Editing a minibinder for an Aeromonas HPt domain protein

The surface this binder covers is a mostly helical face of an HPt domain-containing protein from Aeromonas, where hydrophobic side chains lie alongside polar and charged ones. The binder, 67 residues long, lays its first helix along this face and adds contacts from its third. All structures and outcomes here come from computation, and none has been measured in an experiment.

The target sequence, which may be one domain of the protein, is: MYMKEDVILFLTELKIKTDEFDSIINNGIKKNAGNPDTEIQSLIASLDDVKNAIFNANAIISSILIKYSENDLSAIVGIDDEINNLTRFEEVIHKMKGPLVAIFNN

The starting binder is: MKAKKFISLLAIILQVNAVVLTIPHFKKGKDAKDMTPEERKELEEQKEENIEILDKAEDELDDLLKD

Predicted starting complex, target first:
């Protein structure tokens, strides 16, 4: 079972990292919006699924943080599995920043 | 590099981690002690299946990055 303070710190930092990853995606789309290459435009359209996943992750993180701020901890009992899953999420966005930037620069 | 396949795998991995594995806990049962044994078994079976999807997708993504 994770400590409350550790969960808050982890989620706060994860939200910052998730927003940075989303910014990389948005900047890449903006940089390539005028590109007439149909493969590039198809790639940009495929990024909507990634953006949706990021949006949903942000909503979940915010919901957990709000429940902690309201001291509604009954909804958070047994959250260890969810925190472990979000840890995998964090590791993926950290690992994939470089490859994602490379895609936009090629 | 197959950028479209890379993005598809990335979307699957992020969606499964953040949405599929996390949201059902908050929507379906906010307190695991209130679940029936049958509900808990179904939830654990869904989690195991989704973890397998995640593991496979991450392996495919890692293989793609080696190319």
């Amino acid at each position: 079972m994770y400590m409350k303070e550790d969960v808050i710190l982890f989620l706060t930092e994860l939200k910052i990292k998730t927003d940075e990853f989303d910014s990389i995606i948005n900047n890449g789309i903006k940089k390539n919006a005028g590109n007439p290459d149909t493969e590039i435009q198809s790639l940009i359209a495929s990024l909507d699924d990634v953006k949706n996943a990021i949006f949903n992750a942000n909503a979940i993180i915010s919901s957990i943080l709000i429940k902690y701020s309201e001291n509604d901890l009954s909804a958070i009992v047994g959250i260890d599995d969810e925190i472990n899953n979000l840890t995998r999420f964090e590791e993926v966005i950290h690992k994939m920043k470089g490859p994602l930037v490379a895609i936009f620069n090629n | 590099m197959k950028a479209k396949k890379f993005i598809s795998l990335l979307a699957i991995i992020l969606q499964v981690n953040a949405v599929v594995l996390t949201i059902p806990h908050f929507k379906k049962g906010k307190d695991a002690k209130d679940m029936t044994p049958e509900e808990r078994k179904e939830l654990e079976e869904q989690k195991e299946e989704n973890i397998e999807i995640l593991d496979k997708a991450e392996d495919e993504l890692d293989d793609l990055l080696k190319d």

Each round makes one edit to the best design so far and is judged against it. The first is V20I, in the binder's first helix, where Val20 has no consistent contact with the target. Predicted affinity is essentially unchanged, and the edit is dropped. Ile20 reaches the target's Asn85, but brushing a polar side chain with an extra methyl group seems to be worth little.

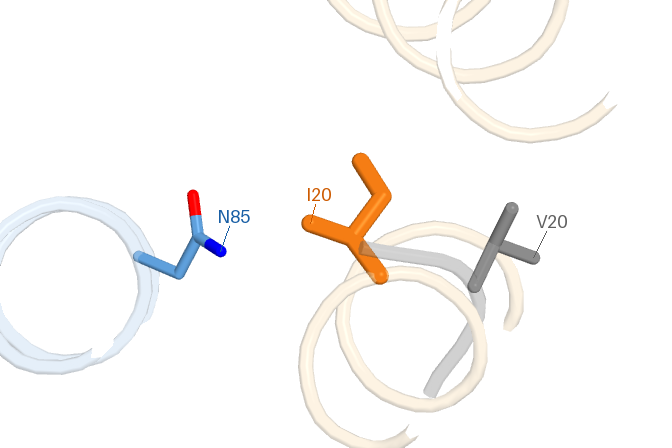
V20I beside the target's Asn85, with the old side chain in gray, the new one in orange and target residues in blue. Each close-up shows one of several predicted models, with close polar atoms joined by dashes; the text follows the consensus of the predictions, so the two can differ.

L14V shortens a first-helix leucine that rests against the target's Phe89, Val92 and Ile93. The design comes out behind in the prediction. It has no reliable pose, so its contacts are unknown, but valine probably falls short of this hydrophobic cluster.

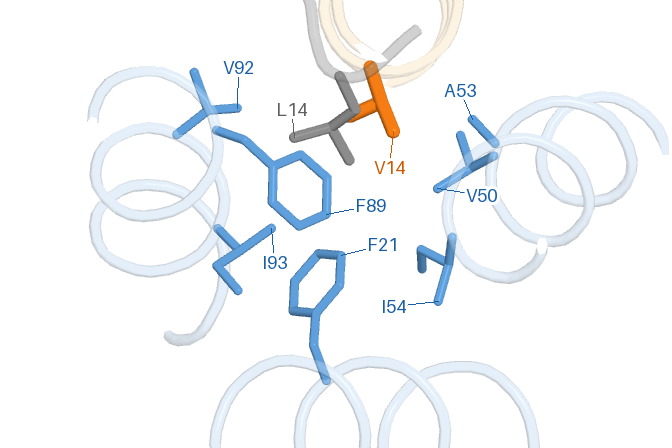
L14V among target residues including Phe89, Val92 and Ile93.

On the binder's third helix, E58D alters a glutamate that forms a salt bridge with the target's Arg88. Computed binding goes down, and the binder cannot be placed with confidence. Aspartate keeps the charge but is one carbon shorter, so reach may be what matters.

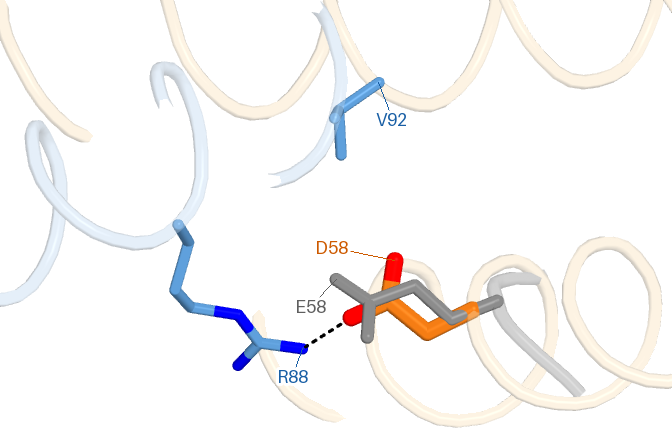
E58D with the target's Arg88 and Val92.

The binder's Asp55 also pairs with that arginine, and D55N removes its charge. The prediction hardly moves, so Asp55 stays. Asn55 forms a hydrogen bond to the target's Arg88, which appears to be an adequate substitute for the salt bridge.

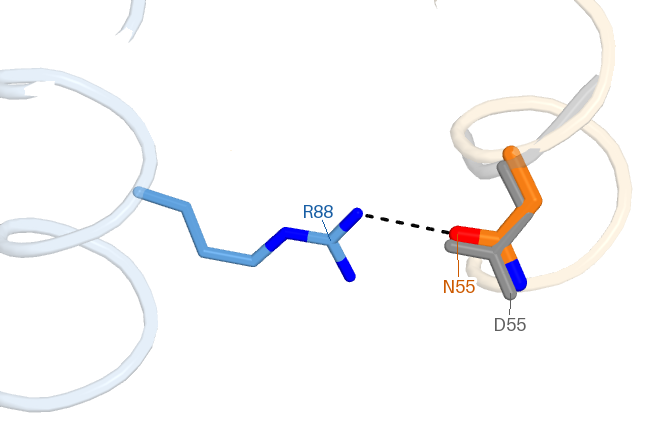
D55N next to the target's Arg88.

A11M puts a long side chain in the first helix, where Ala11 lies against the target's Asp49 and Val50. The edit is predicted to diminish binding. No trustworthy pose emerges, though a plausible reading is that the helices sit too close here to admit methionine.

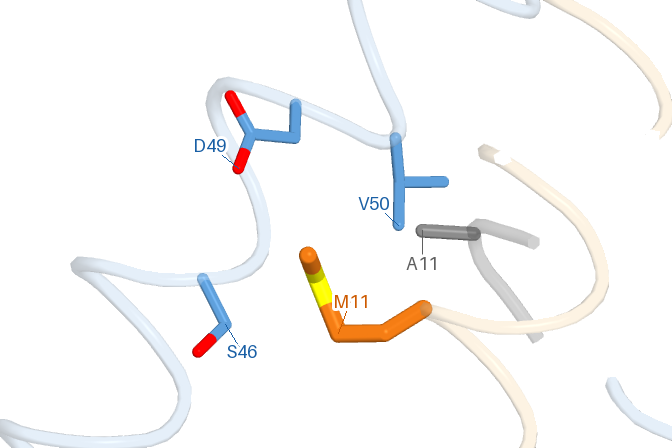
A11M facing the target's Ser46, Asp49 and Val50.

Near the start of the same helix, A3Q replaces an alanine that touches the target's Leu43 and Ile103. Predicted affinity decreases, and the pose is uncertain. Glutamine could be too large for the spot, too polar for its neighbors, or both.

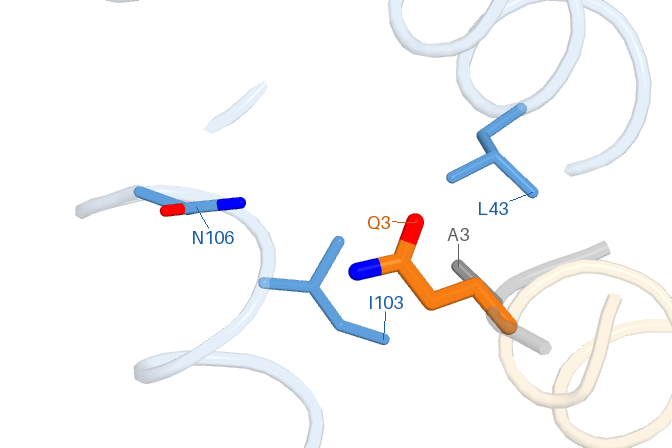
A3Q with the target's Leu43, Ile103 and Asn106.

A3L offers the target's Leu43 and Ile103 a hydrophobic side chain in place of the same alanine. This design comes out behind in the prediction too, again without a dependable pose. Since both a polar and a nonpolar replacement lose ground, size is the likelier problem.

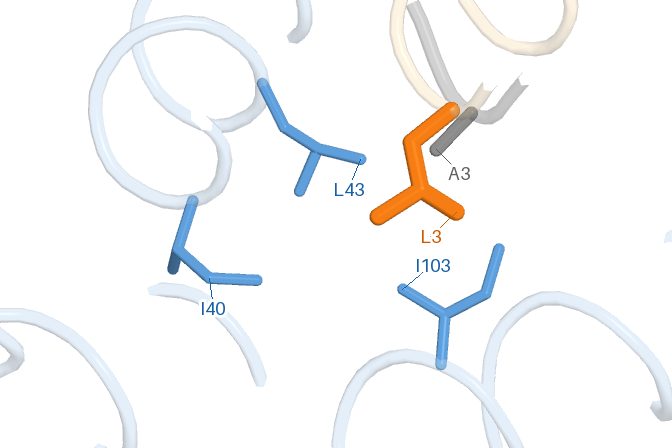
A3L with the target's Ile40, Leu43 and Ile103.

D62S changes the third-helix aspartate that forms a salt bridge with the target's Lys95. Computed binding stays about level, and the edit is not kept. Ser62 makes no lasting contact with the target, suggesting that the bridge contributes little, as is common for charge pairs exposed to water.

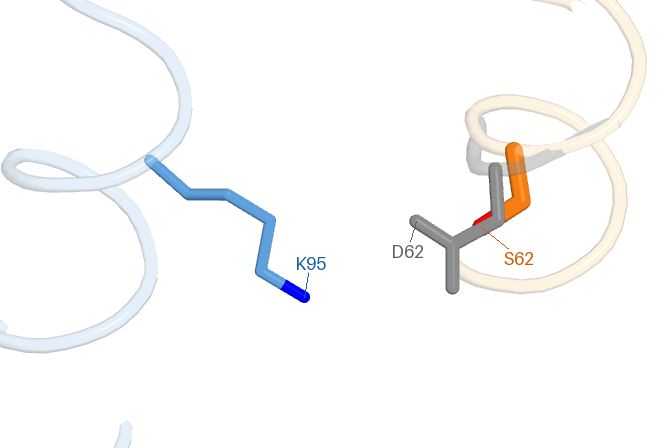
D62S near the target's Lys95.

I7V trims a methyl group from the binder's Ile7, which nestles against the target's Leu43, Ser46 and Leu47. Predicted affinity increases, making this the best design so far. Val7 touches the same residues, so the contacts do not explain the gain. The smaller side chain may simply fit more comfortably.

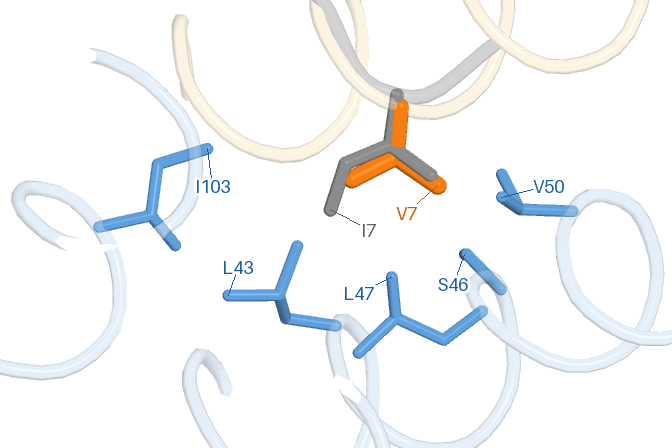
I7V among the target's Leu43, Ser46, Leu47, Val50 and Ile103.

With Val7 in place, F6Y adds a hydroxyl to the binder's Phe6, whose ring lies on the target's Met96, Pro99, Leu100 and Ile103. Computed binding goes down. Tyr6 retains only Met96, and contacts rearrange farther along the helix. The hydroxyl is probably unwelcome on so nonpolar a patch.

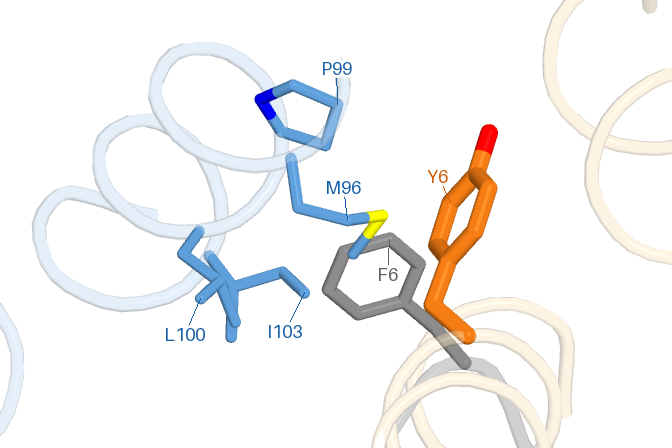
F6Y with the target's Met96, Pro99, Leu100 and Ile103.

K47E reverses the charge of a third-helix lysine that pairs with the target's Asp81. The change is predicted to diminish binding. Glu47 finds no steady partner, and several first-helix contacts disappear as well. The likely cause is that an attraction has become a repulsion beside the target's acidic Asp81 and Glu82.

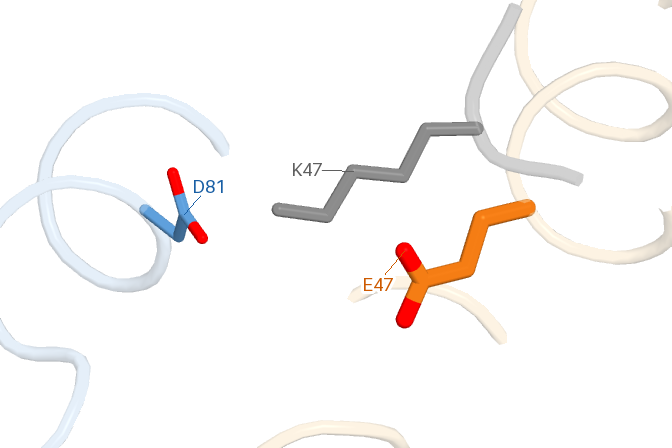
K47E near the target's Asp81.

Back on the first helix, L21F puts an aromatic ring in place of a leucine that leans on the target's Asn85. Predicted affinity decreases. Phe21 makes a backbone hydrogen bond to the target's Glu82, but the Asn85 contact goes, and the binder's His25 no longer rests on Glu82. Perhaps the ring is too bulky to settle where leucine does.

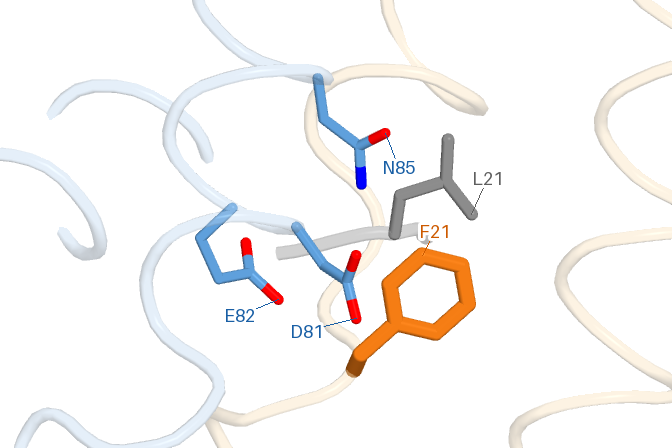
L21F with the target's Asp81, Glu82 and Asn85, the old binder overlaid on the new pose.

P24Q replaces a proline within the binder's first helix that has no regular contact with the target. The design comes out far ahead in the prediction and becomes the best design so far. Gln24 lies against the target's Asp81 and Glu82 and forms a hydrogen bond to the backbone of Asp81. The pose also shifts: the binder's Asn17 gains hydrogen bonds with the target's Asn85, while its Lys4 lets go of the target's Ser42 and its Phe6 leaves Pro99 and Leu100. Proline lacks the backbone NH that a regular helix needs, so the benefit may come from a better-formed helix as well as from glutamine's own contacts.

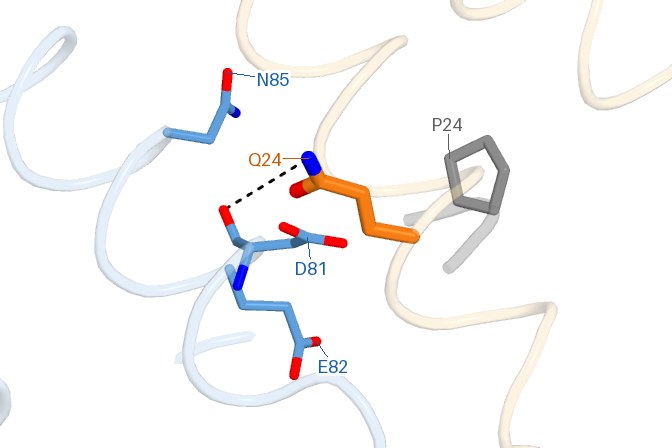
P24Q with the target's Asp81, Glu82 and Asn85.

In the design carrying I7V+P24Q, N17I swaps out an asparagine that touches the target's Phe89 and forms hydrogen bonds with both the side chain and backbone of Asn85. Computed binding goes down. Ile17 sits against the target's Arg88 and Phe89, but the position's hydrogen bonds are gone, as is the one from the binder's Gln24 to the target's Asp81. Nonpolar contact apparently cannot replace this polar network.

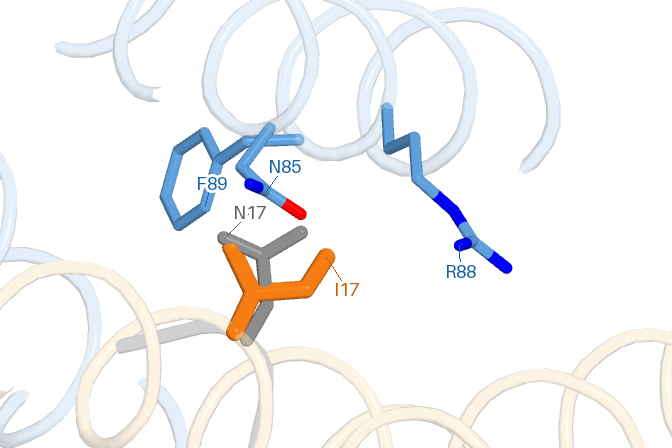
N17I with the target's Asn85, Arg88 and Phe89.

K28R comes at the far end of the first helix. In the current pose, the binder's Lys28 forms a salt bridge with the target's Glu82, donates hydrogen bonds to the backbone of Ala75 and Val77, and touches Val77. The edit is predicted to boost binding and is carried forward. Arg28 keeps the bridge and the hydrogen bonds, and now lies along the target's Gly78, Ile79 and Glu82. Its broad, flat guanidinium group probably fills the site by this loop better than lysine's amine while supplying the same charge.

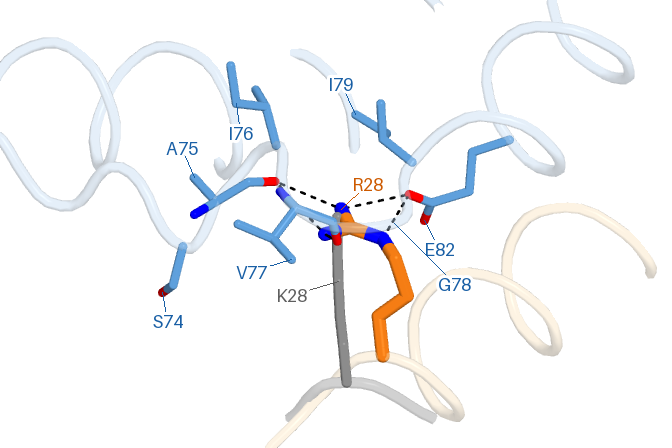
K28R beside the target's stretch from Ser74 to Ile79, along with Glu82.

L54A cuts back a third-helix leucine that rests on the target's Arg88. Predicted affinity decreases sharply, so Leu54 stays. Ala54 only grazes the arginine. Although the binder's Phe6 gains contacts, its Leu14 loses the target's Ile93 and its Asn17 loses hydrogen bonds to the target's Asn85. Such distant changes suggest that Leu54 both covers Arg88 and helps hold the binder's helices in position.

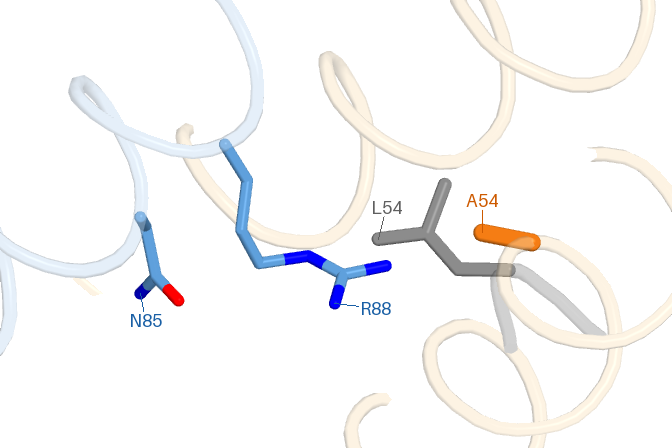
L54A with the target's Asn85 and Arg88.

The best design overall is I7V+P24Q+K28R. It comes out far ahead of the starting binder in the prediction, with a confidently modelled interface.

Its sequence is: MKAKKFVSLLAIILQVNAVVLTIQHFKRGKDAKDMTPEERKELEEQKEENIEILDKAEDELDDLLKD

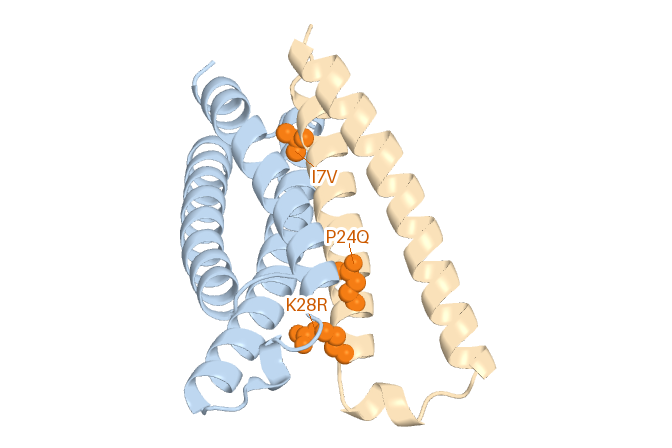
The whole final complex, with the target in pale blue, the binder in pale orange and the side chains changed from the start as orange spheres.

The predictions favor a first helix that changes character along its length. Near its start, the target's Leu43, Leu47, Val50 and Ile103 suit compact side chains: alanine at binder positions 3 and 11, and valine at 7. Phenylalanine is preferred to tyrosine at 6, by the target's Met96, and leucine to valine at 14, against Phe89, Val92 and Ile93. Farther along, the target's Asp81, Glu82, Asn85 and nearby loop call for hydrogen bonds and positive charge, supplied by the binder's Asn17, Gln24 and Arg28, with leucine favored over phenylalanine at 21.

On the third helix, the predictions favor the binder's Leu54 and Glu58 against the target's Arg88, and lysine over glutamate at 47, while the charge at either 55 or 62 looks dispensable. The things to avoid are proline at 24, isoleucine in place of the hydrogen bonding at 17, an acid at 47, and a shortened side chain at 54. Added bulk at 3 or 11 and shorter side chains at 14 or 58 are also disfavored, though uncertain poses leave the reasons less secure.